Client: Which surface of the target does this antibody Fv cover?

Consultant: A mostly helical face of a ribbon-helix-helix domain-containing protein from Pseudomonadota, where hydrophobic side chains lie among charged ones, along with the nearby amino terminus.

Client: Here is the target: MKSPVVKRSIVIAGHKTSVSLEDQFWDALKEIAANRRSTLSEIVASIDSGRNQGNLSSAIRLYVLAHYRNPPNSRDTMEHVERHAPARSTVA

And the starting antibody: VH: QVQLQQSGPRLVRPSQTLSLTCAISGDSVTNSDIFWSWIRQSPSRGLEWLGRTLYYQKWFNDYAVSVKSRITVNPDTSRNQFTLQLNSVTPEDTALYYCARVDLYDPAVIIWGQGTLVTVSS VL: QSALTQPASVSGSPGQSITISCTGTSSEIGGSNYISWYQQHPDKAPKVLLYEVSKRPSGVSSRFSGSKSGNTASLTISGLQAEDQADYHCSSGSFLIPIVFGGGTKLTVL

Predicted starting complex, target first:
């Protein structure tokens, strides 16, 4: 029923670090990185260096949720990195 | 078993605020696995997601761009419910309104309220 | 207005197969695995038929199948039955990206 948590290795500041996330959070993090023209390692390094919370995976989940609380204007603009075509809402 | 029971007015005048309540039984509004959502349906626009609230260490809210300036979704932990508030309504807001329990990790698992047909007219 | 395009209506006879299309952008359909289909009978809430393009929840008949090619997702109903007469909706999105629905398709079983 629920998506499994998948352990993944990622390099942060020259060090291998393990991150355990559900696929939906991992896919969302990749989308955020692409939209900012950054790598996953750069985004995760930024989250890691700025966190004062428990584990890195929890910090990443909070970051992803906070990002989608106030989404950028990605649907209507071409300035975002290689996210496939901005979503066009037909409800306005 | 999880059930969602909706309540609220069926007639609202233009420029007023539409307020609907969704009471939860068999689950908690603070369940961190669940988006508590509002969706409406009209003949002209079909199904339309409006907004949602989620508790994960703190509250997160997310609203459709088309209504973002007018909408609030509020959880109420003491009554185990969540509300929709849509300000400055017009006749184009006439629709069948549903609350929904949407699983964060399995969007195929949706539990719907019974629906409330709201008419906006003078 | 929805971001996803569906035909307004389709029809078929009992025992036939029919297909309902759902077309969007590459970000909505072509590049997304988070595509769902819903069946809605009159005066009822929508019910999930398929998710993640082609996955069936427990209790959904294998007569319902899904596919995607380019920017078009398809729902196929084989062995059409009278009870299949309903409205059908597609959606694109995940829990992190707001759901965008198609305009809906009314299926008539002749």
């Amino acid at each position: 029923m629920k998506s499994p948590v998948v352990k993944r290795s990622i390099v942060i500041a020259g060090h291998k670090t393990s991150v355990s996330l559900e696929d939906q959070f991992w896919d969302a993090l990749k989308e955020i990185a692409a939209n900012r023209r950054s790598t996953l390692s750069e985004i995760v390094a930024s989250i890691d260096s700025g966190r004062n919370q428990g584990n890195l995976s929890s910090a990443i989940r909070l970051y992803v949720l906070a990002h989608y609380r106030n989404p950028p204007n990605s649907r209507d603009t071409m300035e975002h990195v290689e996210r496939h075509a901005p979503a066009r809402s037909t409800v306005a | 078993q999880v059930q969602l029971q909706q309540s609220g007015p069926r007639l609202v005048r233009p420029s007023q605020t539409l307020s609907l309540t969704c009471a939860i039984s068999g689950d908690s509004v603070t369940n961190s696995d669940i988006f508590w959502s509002w969706i409406r349906q009209s003949p002209s626009r079909g199904l339309e997601w409006l907004g949602r609230t989620l508790y994960y260490q703190k509250w997160f809210n997310d609203y459709a761009v088309s209504v973002k300036s007018r909408i609030t979704v509020n959880p109420d932990t003491s009554r185990n419910q969540f509300t929709l508030q849509l300000n400055s309504v017009t006749p184009e807001d006439t629709a069948l309104y549903y609350c929904a329990r949407v699983d964060l990790y399995d969007p195929a698992v949706i539990i719907w309220g019974q629906g409330t047909l709201v008419t906006v007219s003078s | 207005q929805s971001a996803l395009t569906q035909p307004a209506s389709v029809s078929g006879s009992p025992g036939q197969s029919i297909t309902i299309s759902c077309t969007g952008t590459s970000s909505e359909i072509g590049g997304s695995n988070y595509i769902s289909w819903y069946q809605q009978h009159p005066d009822k809430a929508p019910k999930v038929l398929l998710y993640e393009v082609s996955k069936r929840p427990s209790g959904v008949s294998s007569r319902f199948s899904g596919s995607k090619s380019g920017n078009t997702a398809s729902l196929t109903i084989s062995g059409l039955q009278a009870e299949d007469q309903a409205d059908y909706h597609c959606s694109s999105g995940s829990f992190l990206i707001p759901i965008v629905f198609g305009g809906g398709t009314k299926l008539t079983v002749l």

How should I read the results?

Consultant: The structures and binding outcomes are all computed predictions, not measurements. Numbering is sequential along each chain. Antibody residues are marked heavy or light; all others are the target's.

Client: The first round combines heavy Y56M, F60I and V109L. The tyrosine touches Arg61, Leu62 and Leu65; the phenylalanine touches both leucines, Ala66 and Arg69; the valine has no steady contact.

Consultant: It ranks lower than the start, which remains the working design. The variant cannot be placed reliably, but that helix may prefer broad aromatic rings.

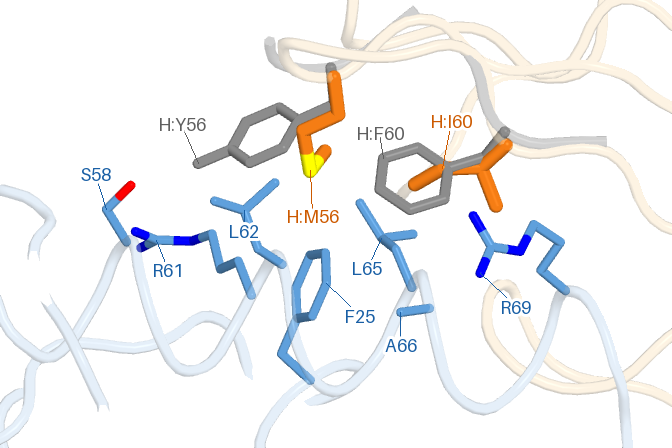
Heavy Y56M and F60I near Leu62 and Leu65, with old side chains gray, new ones orange and target residues blue. Throughout, dashed lines are the polar contacts of just the one model drawn; only those that persist from model to model count as bonds in the text.

Client: What about heavy Y56L, K58P and Y105D? Heavy Tyr56 covers that helix, heavy Lys58 is near Arg69, and heavy Tyr105 touches Lys2, Ser3, Glu22 and Phe25.

Consultant: That is predicted to be deleterious. The geometry is uncertain, though Glu22 could repel the aspartate.

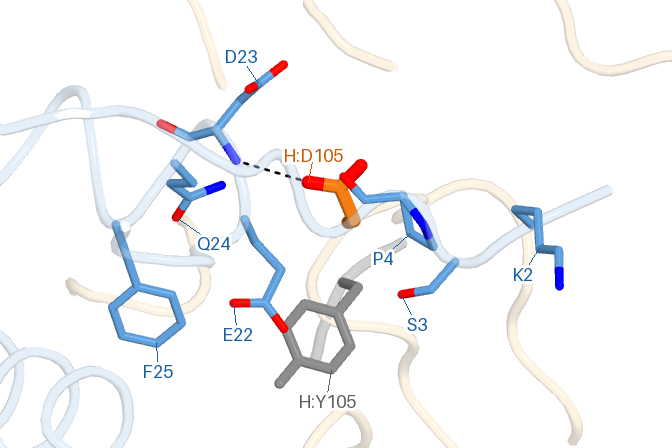
Heavy Y105D near Glu22 and Phe25.

Client: And heavy L104Y, Y105T and D106G in CDR-H3? The first two positions contact Phe25, the third Met1.

Consultant: The ranking is about level, so nothing carries forward. No dependable structure explains the tolerance.

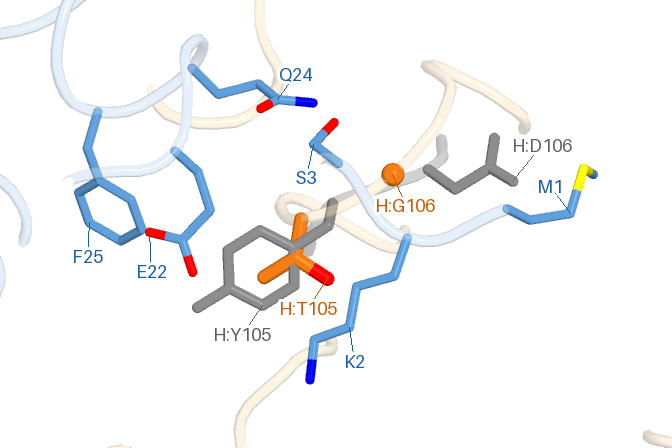
Heavy Y105T and D106G near Met1, Glu22 and Phe25.

Client: Heavy I110E changes a CDR-H3 residue with no steady target contact.

Consultant: It ranks higher and becomes the working design. The glutamate has no steady contact either, but the antibody shifts: heavy Asp103 reaches Met1, and heavy Tyr105 trades a hydrogen bond to Ser3 for one to Glu22. The benefit is probably indirect.

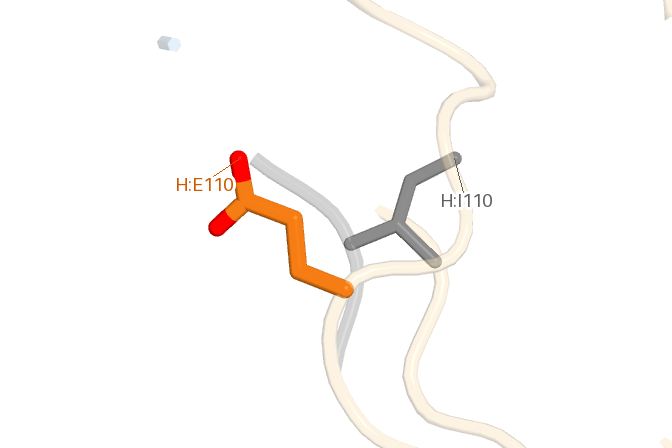
Heavy I110E, with no target residue close enough to draw.

Client: Light I97R replaces a CDR-L3 isoleucine resting on Tyr68.

Consultant: By the score, it is inferior. The arginine forms a salt bridge with Glu31, but those new heavy-chain contacts with Met1 and Glu22 disappear, perhaps outweighing it.

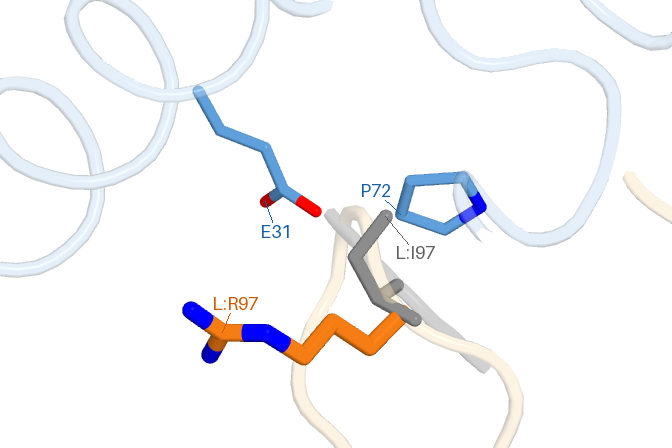
Light I97R near Glu31 and Pro72.

Client: How do heavy Y56H, Q57L and F60L fare? All three original CDR-H2 residues touch Leu62.

Consultant: They rank far lower, with no trustworthy placement. Again, losing both large rings may uncover the helix's leucines.

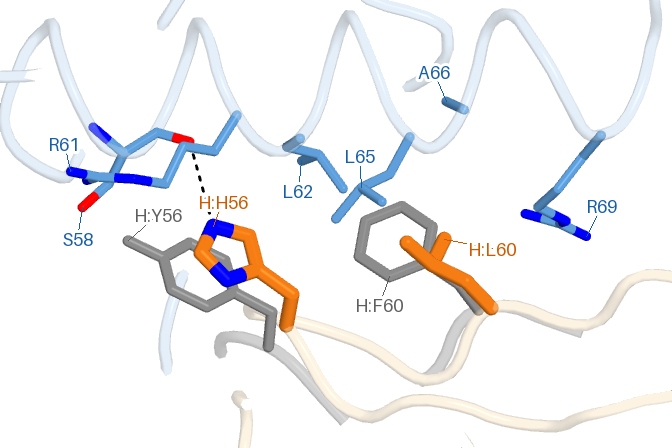
Heavy Y56H and F60L near Arg61, Leu62 and Leu65.

Client: Light K55W alters a CDR-L2 lysine without a regular target partner.

Consultant: It is predicted to be strongly deleterious. The complex is uncertain, and the contacts offer no explanation.

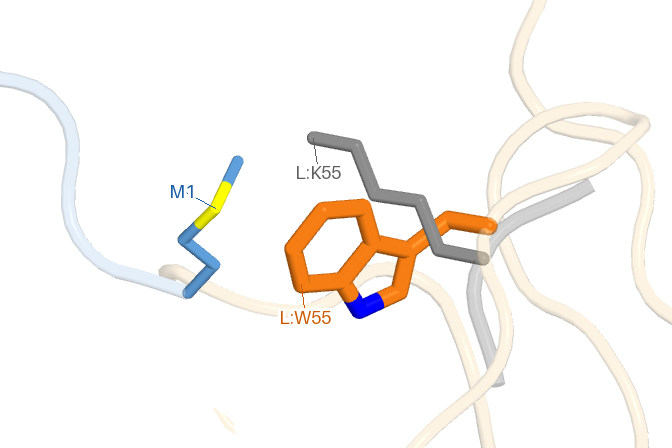
Light K55W near Met1, overlaid on the earlier pose.

Client: And light E28A in CDR-L1, also without a regular partner?

Consultant: Predicted to be neutral, and not kept. The alanine makes no steady contact either, so this charge seems dispensable.

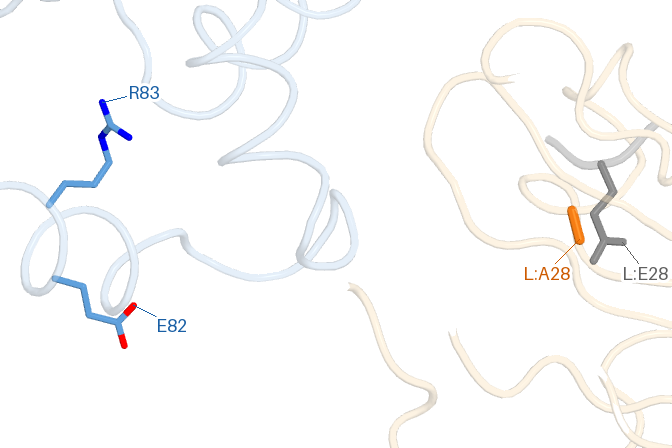
Light E28A near Glu82 and Arg83.

Client: Take heavy D103N with light F95I and I97R. The aspartate hydrogen-bonds to Met1's backbone, the phenylalanine touches Gln24, Phe25 and Ala28, and the isoleucine meets Tyr68.

Consultant: This round is superior by the score, and all three enter the working design. The asparagine only grazes Met1. Light Ile95 keeps Gln24 and Phe25 and reaches Val64 and Leu65, while light Arg97 pairs with Glu31 despite nearby Arg69. Heavy Trp49, Arg52 and Tyr63 now engage Tyr68. Since the arginine alone ranks lower, its companions probably enable the better fit.

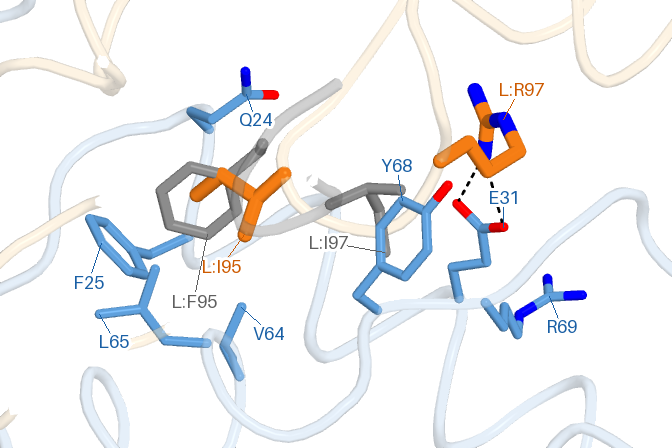
Light F95I and I97R near Phe25, Glu31, Val64 and Leu65.

Client: Next come heavy K58I and light I95F and L96K. The lysine grazes Arg88, and the isoleucine spans Phe25 and Leu65. The leucine touches Ala28, Glu31, Ile32 and His67, with a backbone hydrogen bond to Arg69.

Consultant: They rank far lower. Heavy Ile58 meets Ala87 and light Lys96 pairs with Glu31, but the Arg69 bond goes, light Phe95 misses Phe25 and Leu65, and heavy-chain packing on Tyr68 recedes. A salt bridge apparently cannot replace that fit.

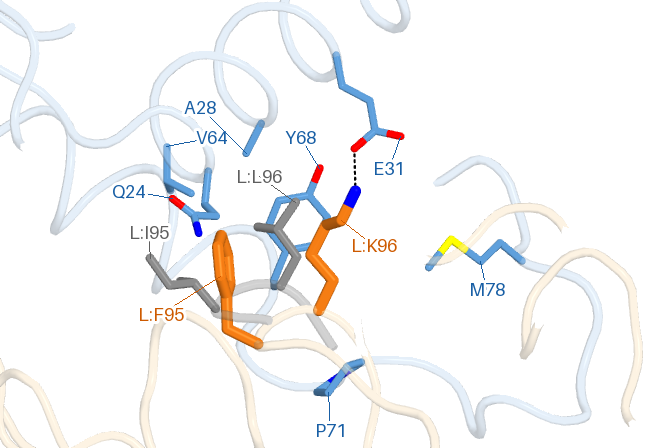
Light L96K and I95F near Gln24, Glu31 and Tyr68.

Client: What of heavy I34N with light S32K and V53A? None of the originals steadily contacts the target.

Consultant: They rank about the same and are left behind. Light Lys32 reaches Asp27 as light Tyr34 stops packing there, possibly an even exchange.

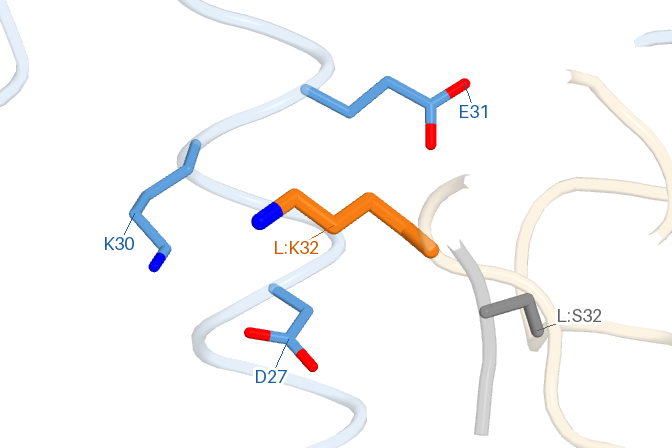
Light S32K near Asp27, Lys30 and Glu31.

Client: And light S27T, Y51H and L96W? The serine has no partner, the framework tyrosine touches Met1, and the leucine lies against Ala28 and Ile32.

Consultant: Inferior by the score. Tryptophan adds Asn35 and Tyr68, but histidine loses Met1, and heavy Tyr63 loses its backbone bond to Tyr68. Those losses may outweigh the wider coverage.

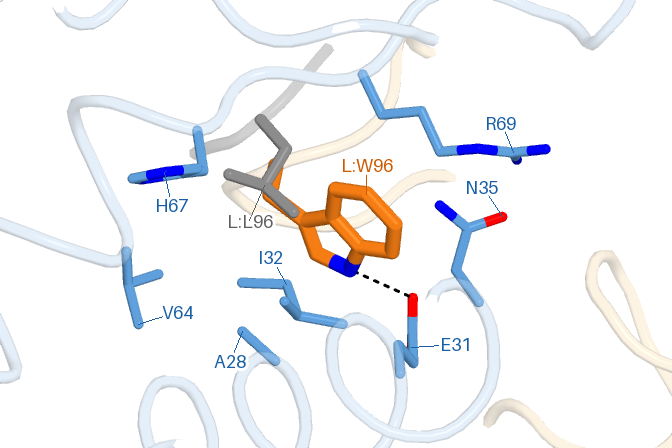
Light L96W near Glu31, Ile32 and Asn35.

Client: Consider heavy K58P, N61W and Y105E. The lysine skims Arg88, the asparagine has no steady contact, and the tyrosine touches Ser3, Glu22 and Phe25.

Consultant: The set is predicted to be strongly deleterious, and no reliable complex emerges. An acid near Glu22 and a proline in CDR-H2 are both suspects, as in the second round.

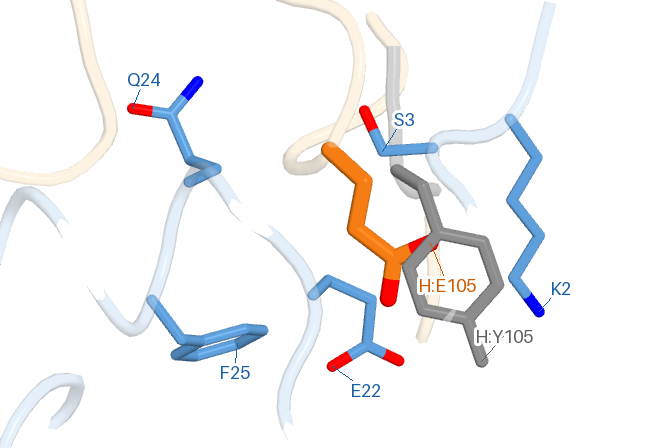
Heavy Y105E near Ser3, Glu22 and Phe25.

Client: How about heavy F60H, L104V and Y105L? The phenylalanine covers Leu62, Leu65 and Ala66; the others share Phe25.

Consultant: The variant ranks lower. Both CDR-H3 replacements still reach Phe25, but histidine retains only Leu65, suggesting that a polar ring suits this patch less well.

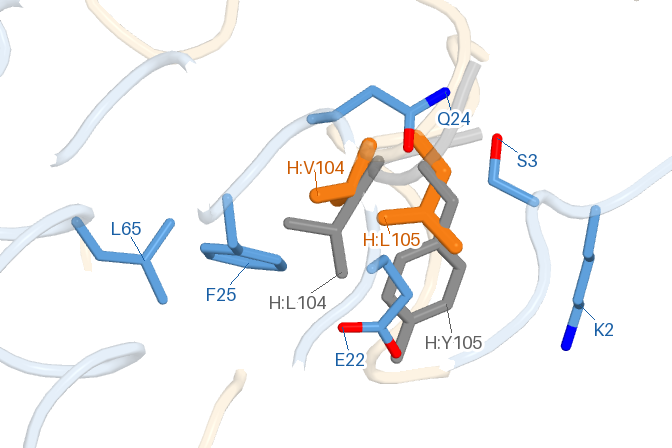
Heavy Y105L and L104V near Glu22, Gln24 and Phe25.

Client: Then heavy P107V with light E52D and L96T? The proline brushes Gln24, the glutamate has no partner, and the leucine sits against Ala28 and Ile32.

Consultant: These are predicted to be neutral, leaving the working design unchanged. Threonine gives up that packing but hydrogen-bonds to Glu31 and preserves the backbone bond with Arg69, which may compensate.

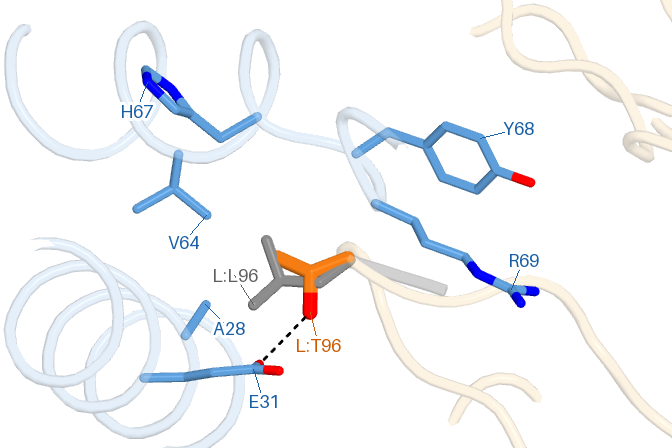
Light L96T near Glu31, His67 and Arg69.

Client: Heavy K58Q, D106S and P107G replace residues in slight contact with Arg88, Met1 and Gln24, respectively.

Consultant: Together they are predicted to be beneficial, and they join the working design. The new residues touch little, but heavy Tyr56 gains a hydrogen bond to Ser58, heavy Asn103 settles on Met1, and heavy Leu104 gains a backbone bond to Gln24. A more flexible CDR-H3 may seat its neighbours better.

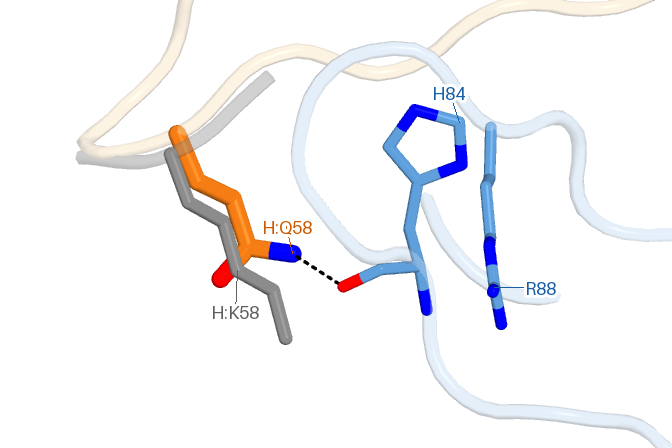
Heavy K58Q near His84 and Arg88.

Client: What happens with heavy Y56I and N61S plus light Y34V? Heavy Tyr56 contacts Ser58, Arg61, Leu62 and Leu65, the asparagine skims His84 and Thr90, and light Tyr34 hydrogen-bonds to Asp27 and the backbone of Asp23 and Gln24.

Consultant: That is far inferior by the score. Placement is uncertain, but neither isoleucine nor valine can supply a tyrosine's hydroxyl, a plausible cost.

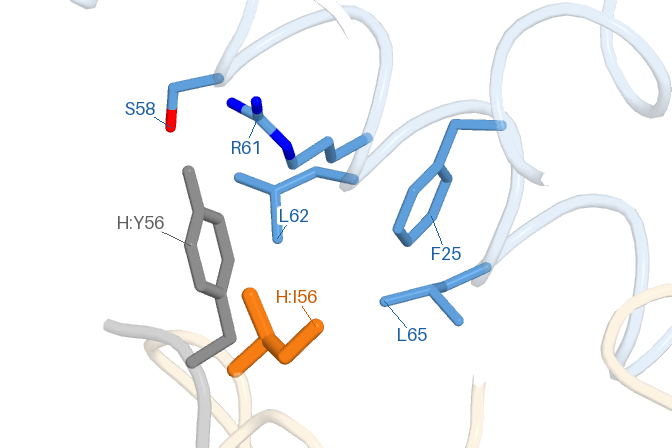
Heavy Y56I near Ser58, Arg61, Leu62 and Leu65.

Client: Heavy Q58K restores lysine where glutamine has no steady contact.

Consultant: It ranks about level, so glutamine stays. Lysine finds no partner either, suggesting that the earlier gain comes from heavy D106S, P107G or both.

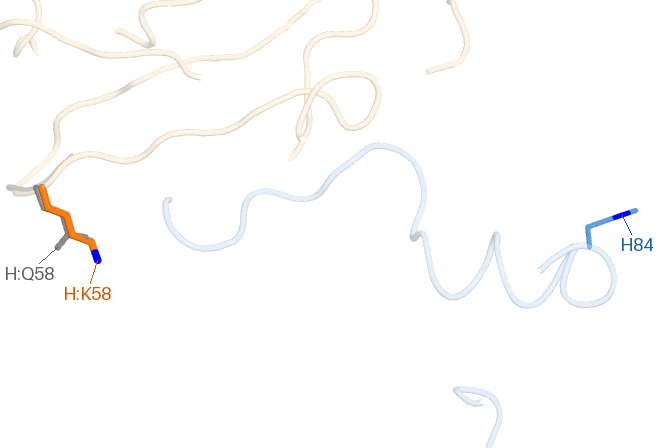
Heavy Q58K near His84.

Client: Which design is best overall?

Consultant: The one carrying heavy K58Q, D103N, D106S, P107G and I110E with light F95I and I97R. It ranks far higher than the start, and its interface is confidently predicted.

Its sequence is: VH: QVQLQQSGPRLVRPSQTLSLTCAISGDSVTNSDIFWSWIRQSPSRGLEWLGRTLYYQQWFNDYAVSVKSRITVNPDTSRNQFTLQLNSVTPEDTALYYCARVNLYSGAVEIWGQGTLVTVSS VL: QSALTQPASVSGSPGQSITISCTGTSSEIGGSNYISWYQQHPDKAPKVLLYEVSKRPSGVSSRFSGSKSGNTASLTISGLQAEDQADYHCSSGSILRPIVFGGGTKLTVL

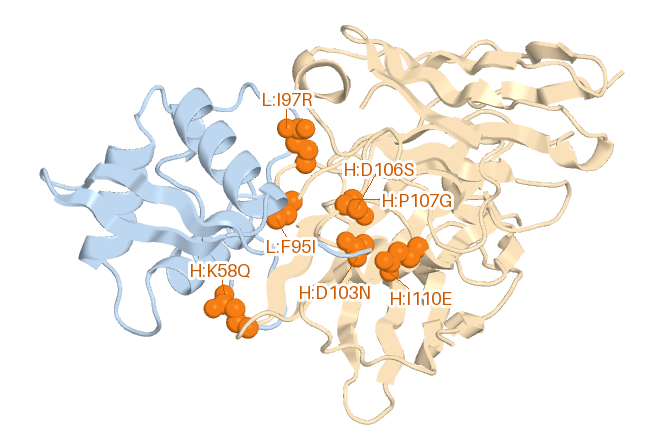
The final complex, with the target pale blue, the antibody pale orange and side chains differing from the start as orange spheres.

Client: So what does this target want from a binder?

Consultant: The predictions favor large aromatics at heavy 56 and 60 over Leu62 and Leu65, with heavy Leu104 and Tyr105 on Phe25, although that pair shows some tolerance. They favor light Ile95 spanning Phe25 and Val64, light Tyr34 hydrogen-bonding around Asp27, and a modest side chain at light 96, leucine or threonine, with its backbone bonded to Arg69. The heavy framework holds Tyr68, and light Arg97 pairs with Glu31, though it ranks higher only with accompanying edits. In CDR-H3, they favor glutamate at heavy 110 and probably small residues at heavy 106 and 107.

They disfavor tryptophan at light 55. On the less direct evidence of combined edits, they also disfavor removing the rings at heavy 56 and 60, proline at heavy 58, acids at heavy 105, and lysine or tryptophan at light 96.